Side-chain replacements in a nanobody modelled against a tetratricopeptide repeat protein

The starting design is a nanobody (VHH) that sits against a largely helical surface of a tetratricopeptide repeat-containing protein from Chryseobacterium taichungense. The target sequence may represent a single domain of that protein. All structures are computational predictions, and every effect is evaluated at the modelled interface rather than measured.

Target: MKNIPKLLVILILICCNSDKISEKSIDLNNKAVHSLRSDKYSEALKYSEEAILADNKNFQAYPIKAQVLIKQNRFHEAEETIQKQLKIKHDFAEGWTFKGLINSLKGDQIQANQDFERRSVQLFENKWKNNIHAYQAMIL

Starting design: DVQLVESGGGLVQPGGSLRLSCAASESISSMPGMAWYRQGPGEQRELVAVILKGGITDYADSVKGRFTISRDNAKNMVYLLMSNLRPEDTAVYYCNRFPDAPWGQGTQVTVSS

Co-folded model of the target and the binder:
Amino acid sequence: MKNIPKLLVILILICCNSDKISEKSIDLNNKAVHSLRSDKYSEALKYSEEAILADNKNFQAYPIKAQVLIKQNRFHEAEETIQKQLKIKHDFAEGWTFKGLINSLKGDQIQANQDFERRSVQLFENKWKNNIHAYQAMIL
Amino acid sequence: DVQLVESGGGLVQPGGSLRLSCAASESISSMPGMAWYRQGPGEQRELVAVILKGGITDYADSVKGRFTISRDNAKNMVYLLMSNLRPEDTAVYYCNRFPDAPWGQGTQVTVSS
């Protein structure tokens, strides 16, 4: 089996990023991260929101927005932000980790543990045998 | 304000190991969580590992089974043991107090043959 050359792997990654996630969104999210590192939380929130507006499929911008919201004690908004991200990419590990962290900060350690184990879909599936609408609403 | 200082980064060959350290200026035992983040060249930052006050840990899928986060509350230290390193692990690594502390200065890890 031949190894894929590094240049071809780089070209594939560049192509996929250009086809799916706008460069403007990526640049705005990098500005959001820079603002967060500089303790400029209002700027970080603005840039992360602009990154999402530029391309709402940039799932990596949602944890940055959530982190600022958590800093401001806006836990319900932070959870909503992460839930939107999980609808876009349900197997994004950082999204599940943030969901668990938010629920832990809210005092719901049982839900937090389920989020860390990525079990919310599995537990919901086990409960929904007689409630298919609840299962469909849970699938992100 | 808590001060966080990362150390232990360096140049390592693929398959190698490193242990990152994070020294905190305050007690970490009362903090809700400590985390490691990384940002590679031209990449968006990502969460690598987290350890909660109760000792529960979680990891990015890309590092699960290879990286271990731990803490020493008596020394106010958080560690990231990285094994079986890959070129894709090349990044600046940051220790952070979740959720409201700023990121530290970071420590560079370079995995290159």

Residues are numbered sequentially along each chain, without an antibody numbering scheme. The binder's framework supplies much of the contact. Its Gln44 hydrogen-bonds to target Asn29 and Asn58, its Arg45 forms a salt bridge with target Glu94, and its Tyr94 and Trp103 lie against target Arg37. In CDR2, Val50 meets target Thr97, while Leu52 and Ile56 rest on target Phe116. In CDR3, Phe98 contacts the target's own Phe98 and Leu101, Pro99 contacts target Ile70, and Asp100 lies against target Lys71. Each mutant is made from and compared with the best design so far, called the working design.

1. Replacing binder Phe98 with Arg has a large negative predicted effect. The original ring lies against target Phe98 and Leu101, whereas the mutant cannot be placed on the target with confidence. A charged guanidinium group is costly to remove from water, and this hydrophobic patch probably offers it little in return.

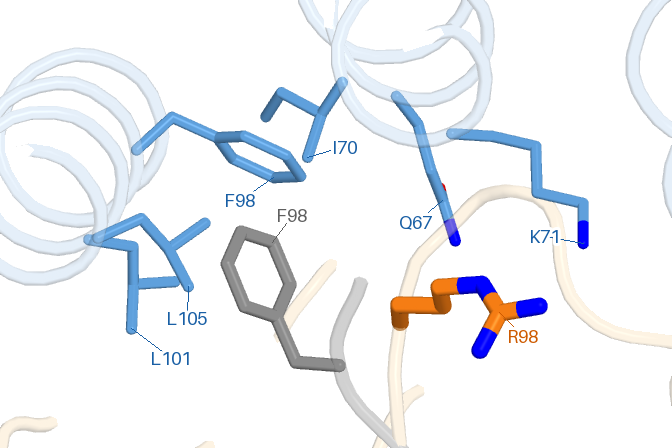
Phe98 to Arg is overlaid on the earlier pose near target Ile70, Phe98 and Leu101, with the old side chain in gray, the new one in orange and target residues in blue. These views use one predicted model apiece and draw its polar contacts as dashes; only those that persist from model to model count as bonds in the text.

2. With binder Phe98 changed to Tyr, predicted binding is reduced. The nanobody adopts a different pose, in which Tyr98 has left target Phe98 and Leu101 and only grazes target Arg119 and Met138. Tyrosine adds just a hydroxyl group, so the original site may lack either the room or a hydrogen-bonding partner for it.

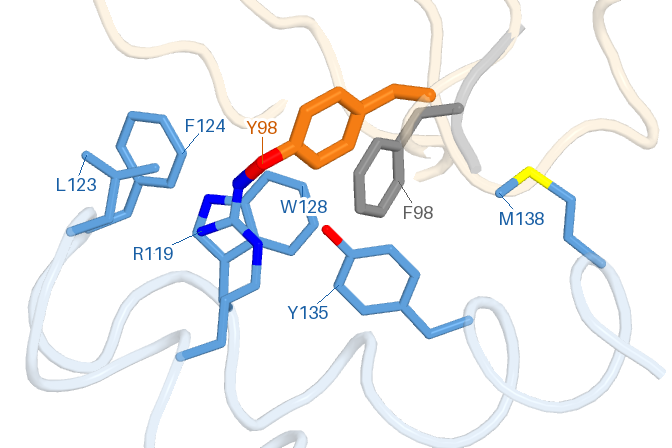
Phe98 to Tyr is shown near target Arg119 and Met138, with the old binder overlaid on the new pose.

3. Changing binder Phe98 to Leu greatly improves predicted binding. Leucine keeps the contacts with target Phe98 and Leu101. Elsewhere, binder Tyr37 comes to lie against target Glu94 and binder Asp61 gains a salt bridge with target Arg119, although binder Lys64 also approaches that like-charged arginine. A smaller side chain that remains hydrophobic may let the whole binding face settle more closely. This mutant becomes the working design.

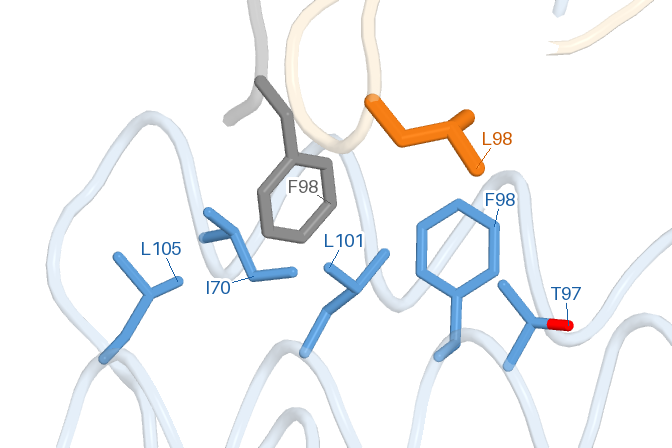
Phe98 to Leu is shown with target Ile70, Thr97, Phe98, Leu101 and Leu105.

4. For binder Leu52 to Asp, the predicted effect is strongly negative. Leucine covers the ring of target Phe116, but aspartate gives up this contact and makes only a glancing one with target Arg119. The salt bridge from binder Asp61 to Arg119 also disappears. Binder Asp58 and Pro99 gain contacts with target Leu123 and Leu105, respectively, and some like-charge proximity is relieved, but this does not compensate. A short carboxylate seems a poor substitute for a nonpolar side chain beside an aromatic ring.

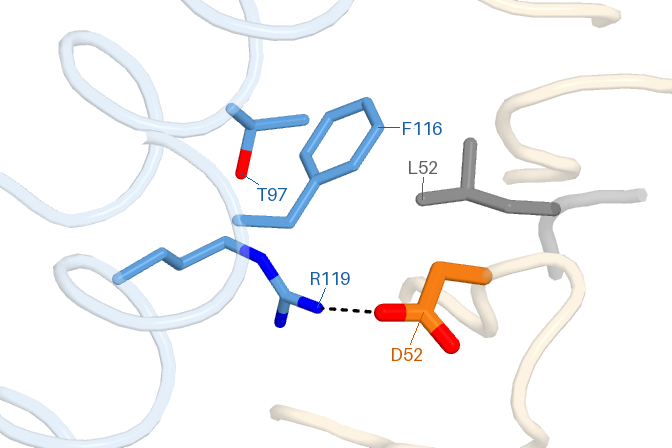
Leu52 to Asp is shown with target Thr97, Phe116 and Arg119.

5. When binder Asp58 is replaced by Trp, predicted binding is sharply reduced. In the working design this CDR2 aspartate lies against target Arg119 and forms a salt bridge with it, while the mutant has no reliable pose. Either the loss of charge or the bulk of the indole could be responsible.

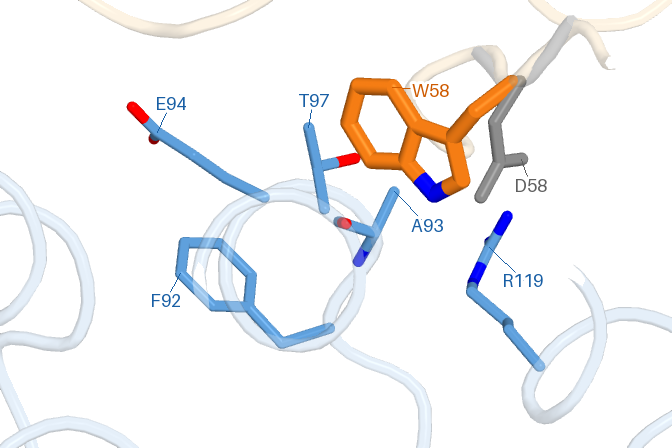
Asp58 to Trp is overlaid on the earlier pose near target Ala93, Glu94, Thr97 and Arg119.

6. The replacement of binder Asp58 with Ala has a large negative predicted effect. A methyl group cannot form the salt bridge with target Arg119, and the placement of the nanobody is again uncertain. Since a small and a large neutral residue both fare badly, the missing carboxylate is a likelier explanation than crowding.

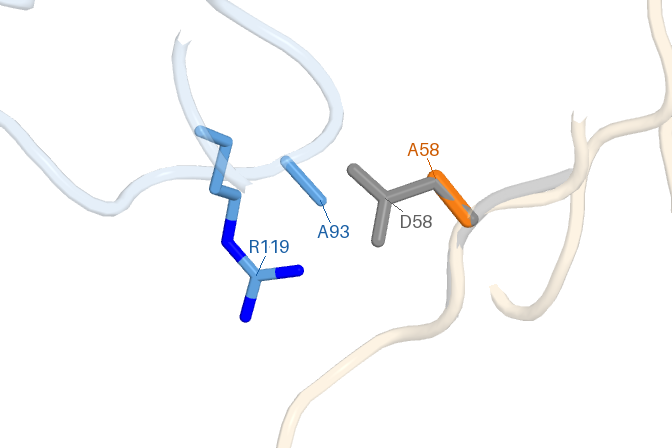
Asp58 to Ala is overlaid on the earlier pose near target Ala93 and Arg119.

7. Binder Leu52 to Gln leaves predicted binding much reduced. No dependable arrangement of the complex emerges, so the leucine's contact with target Phe116 has no identifiable successor. Glutamine is polar but neutral, which suggests that the result with aspartate reflects lost hydrophobic contact and not charge alone.

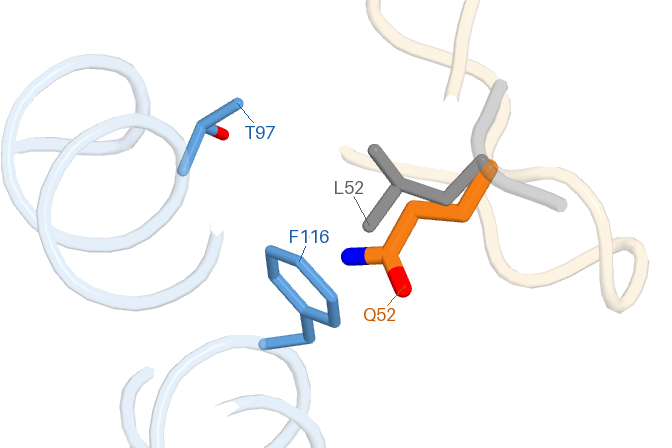
Leu52 to Gln is overlaid on the earlier pose near target Thr97 and Phe116.

8. Exchanging binder Pro99 for Gln has a strongly negative predicted effect. The proline ring in CDR3 rests on target Ile70 and Leu101, and the mutant yields no trustworthy pose. The replacement both frees the backbone and brings a polar amide toward aliphatic side chains, and this mutant alone cannot separate those effects.

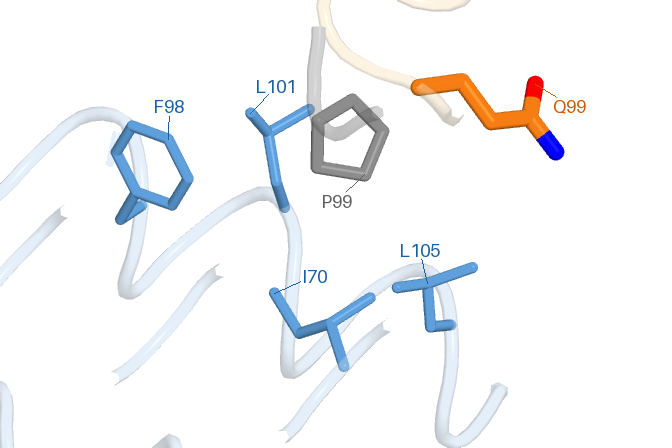
Pro99 to Gln is overlaid on the earlier pose near target Ile70, Phe98, Leu101 and Leu105.

9. With binder Leu52 changed to Trp, predicted binding is greatly reduced. An indole could in principle stack on target Phe116, where the leucine sits, yet the mutant is not docked with any confidence. Together with the aspartate and glutamine mutants, this suggests that the position needs a side chain that is both nonpolar and of moderate size.

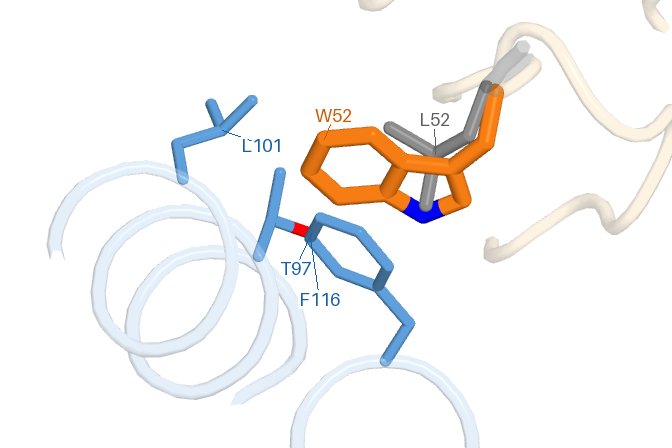
Leu52 to Trp is overlaid on the earlier pose near target Thr97, Leu101 and Phe116.

10. Replacing binder Pro99 with Ile improves predicted binding. Isoleucine retains the contacts with target Ile70 and Leu101, and binder Leu98 now also reaches target Thr97. The charged contacts rearrange as well: binder Asp58 switches its salt bridge from target Arg119 to Arg118, binder Asp61 loses its bridge to Arg119, and binder Lys64 lies near the like-charged Arg118. The proline ring is evidently dispensable, so polarity is the more probable cause of the glutamine result. The mutant is carried forward as the working design, with Leu98 and Ile99.

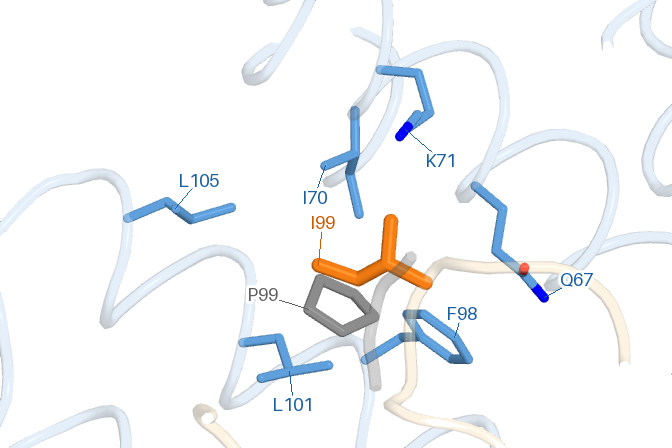
Pro99 to Ile is shown with target Ile70, Lys71, Phe98 and Leu101.

11. The predicted effect of binder Val50 to Asn is large and negative. In the working design this CDR2 valine only brushes target Thr97. Asparagine forms a hydrogen bond with the threonine, but binder Ile56 loses its contact with target Phe116. The new bond may not repay the cost of desolvating an amide, or the loop may be disturbed, though the contacts do not clearly account for so large a decline.

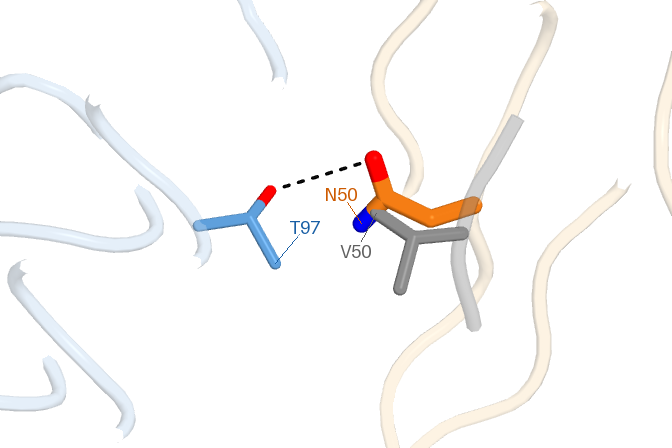
Val50 to Asn is shown beside target Thr97.

12. Changing binder Ala101 to Val markedly reduces predicted binding. Both side chains contact target Leu36, so the larger one finds no new partner in CDR3's surroundings. Farther away, binder Asp58 returns from target Arg118 to Arg119, which also gains a salt bridge with binder Asp61 and a hydrogen bond with the backbone of binder Tyr59. These seemingly favorable contacts do not explain the outcome. One possibility is that the branched valine is too wide for its place and shifts the nanobody.

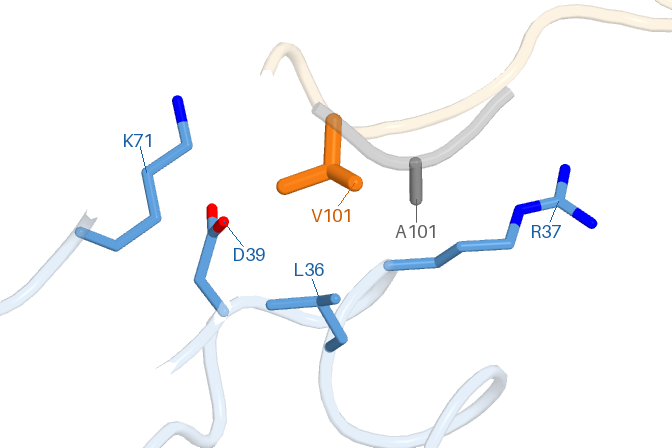
Ala101 to Val is shown with target Leu36, Arg37, Asp39 and Lys71.

13. For binder Leu98 to Arg, predicted binding is severely reduced. The leucine lies against target Thr97 and Leu101, whereas the arginine mutant has no well-defined position on the target. This repeats the first result in a different background and supports the inference that the patch does not readily accept a long, charged side chain.

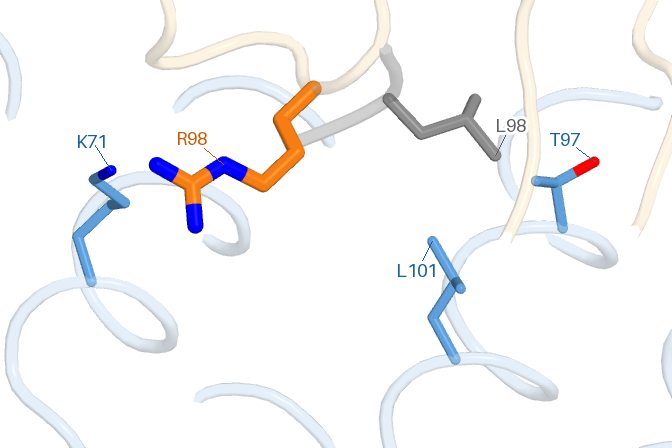
Leu98 to Arg is overlaid on the earlier pose near target Lys71, Thr97 and Leu101.

14. Binder Asp100 to Asn has a strongly negative predicted effect. The aspartate forms a salt bridge with target Lys71 in the working design, and with asparagine the pose becomes unreliable. Because the two residues are nearly identical in size and shape, the negative charge is probably what matters here.

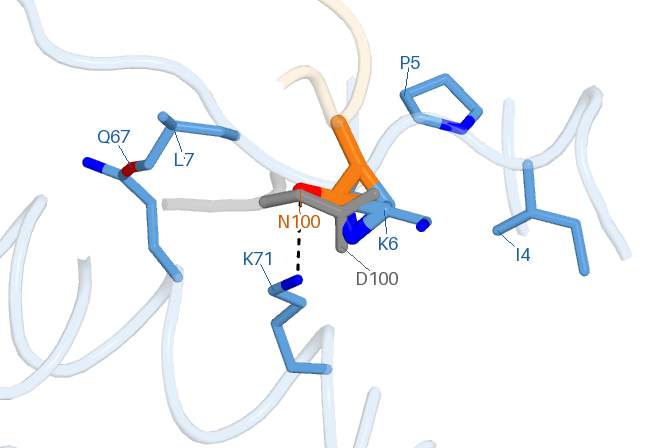
Asp100 to Asn is shown with target residues that include Gln67 and Lys71.

15. When binder Ile56 is replaced by Thr, predicted binding is essentially unchanged. Isoleucine lies against target Asn113, Phe116 and Glu117, while threonine keeps only a light touch on Phe116. These contacts thus appear to contribute little, which also makes the loss of the Phe116 contact an unlikely sole cause of the Val50 to Asn result. The working design keeps Ile56.

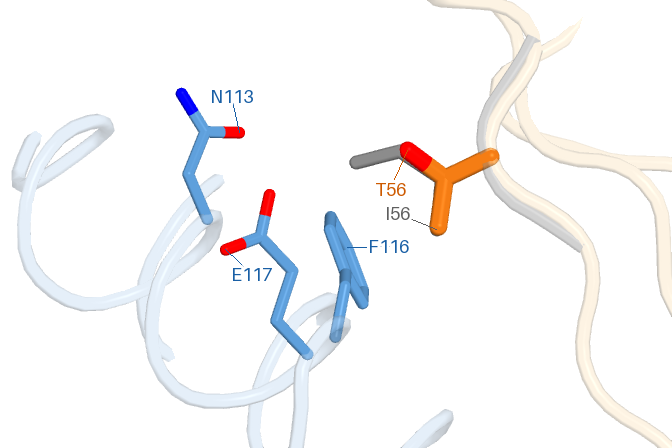
Ile56 to Thr is shown with target Asn113, Phe116 and Glu117.

The best design overall is that of mutant 10, which carries Phe98 to Leu and Pro99 to Ile. Its predicted binding is greatly improved over the starting design, and its interface is modelled with confidence.

Final design: DVQLVESGGGLVQPGGSLRLSCAASESISSMPGMAWYRQGPGEQRELVAVILKGGITDYADSVKGRFTISRDNAKNMVYLLMSNLRPEDTAVYYCNRLIDAPWGQGTQVTVSS

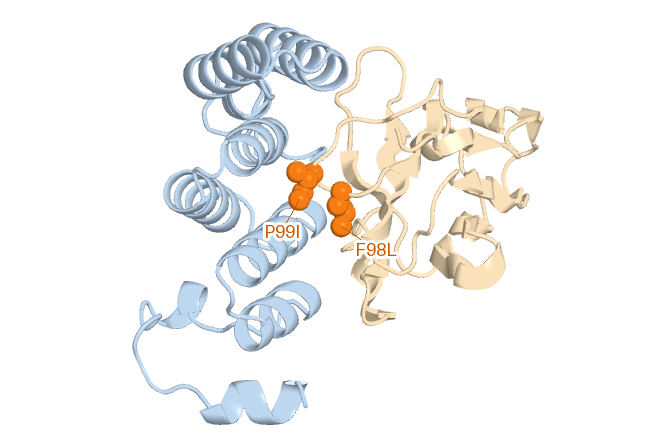
The whole final complex is shown with the target in pale blue, the binder in pale orange and the side chains that differ from the start as orange spheres.

For this target, the predictions favor aliphatic side chains on the hydrophobic patches and acidic ones opposite the nearby basic residues. In CDR3, they favor Leu98 and Ile99 against the surface formed by target Ile70, Thr97 and Leu101, with Asp100 paired to target Lys71 and a small Ala101 beside target Leu36. In CDR2, they favor Leu52 on target Phe116, Asp58 within reach of target Arg118 or Arg119, and valine over asparagine at position 50, while position 56 accepts either isoleucine or threonine. The framework also contacts target Asn29, Asn30, Val33, Arg37 and Glu94, although no replacement tests its contribution.

The predictions disfavor polar or charged side chains at binder positions 52, 98 and 99, aromatic bulk at 52 and 98, valine in place of Ala101, and removal of the negative charge at 58 or 100. An added hydrogen bond or salt bridge does not by itself signal better predicted binding, which here seems to depend more on nonpolar side chains of the appropriate size.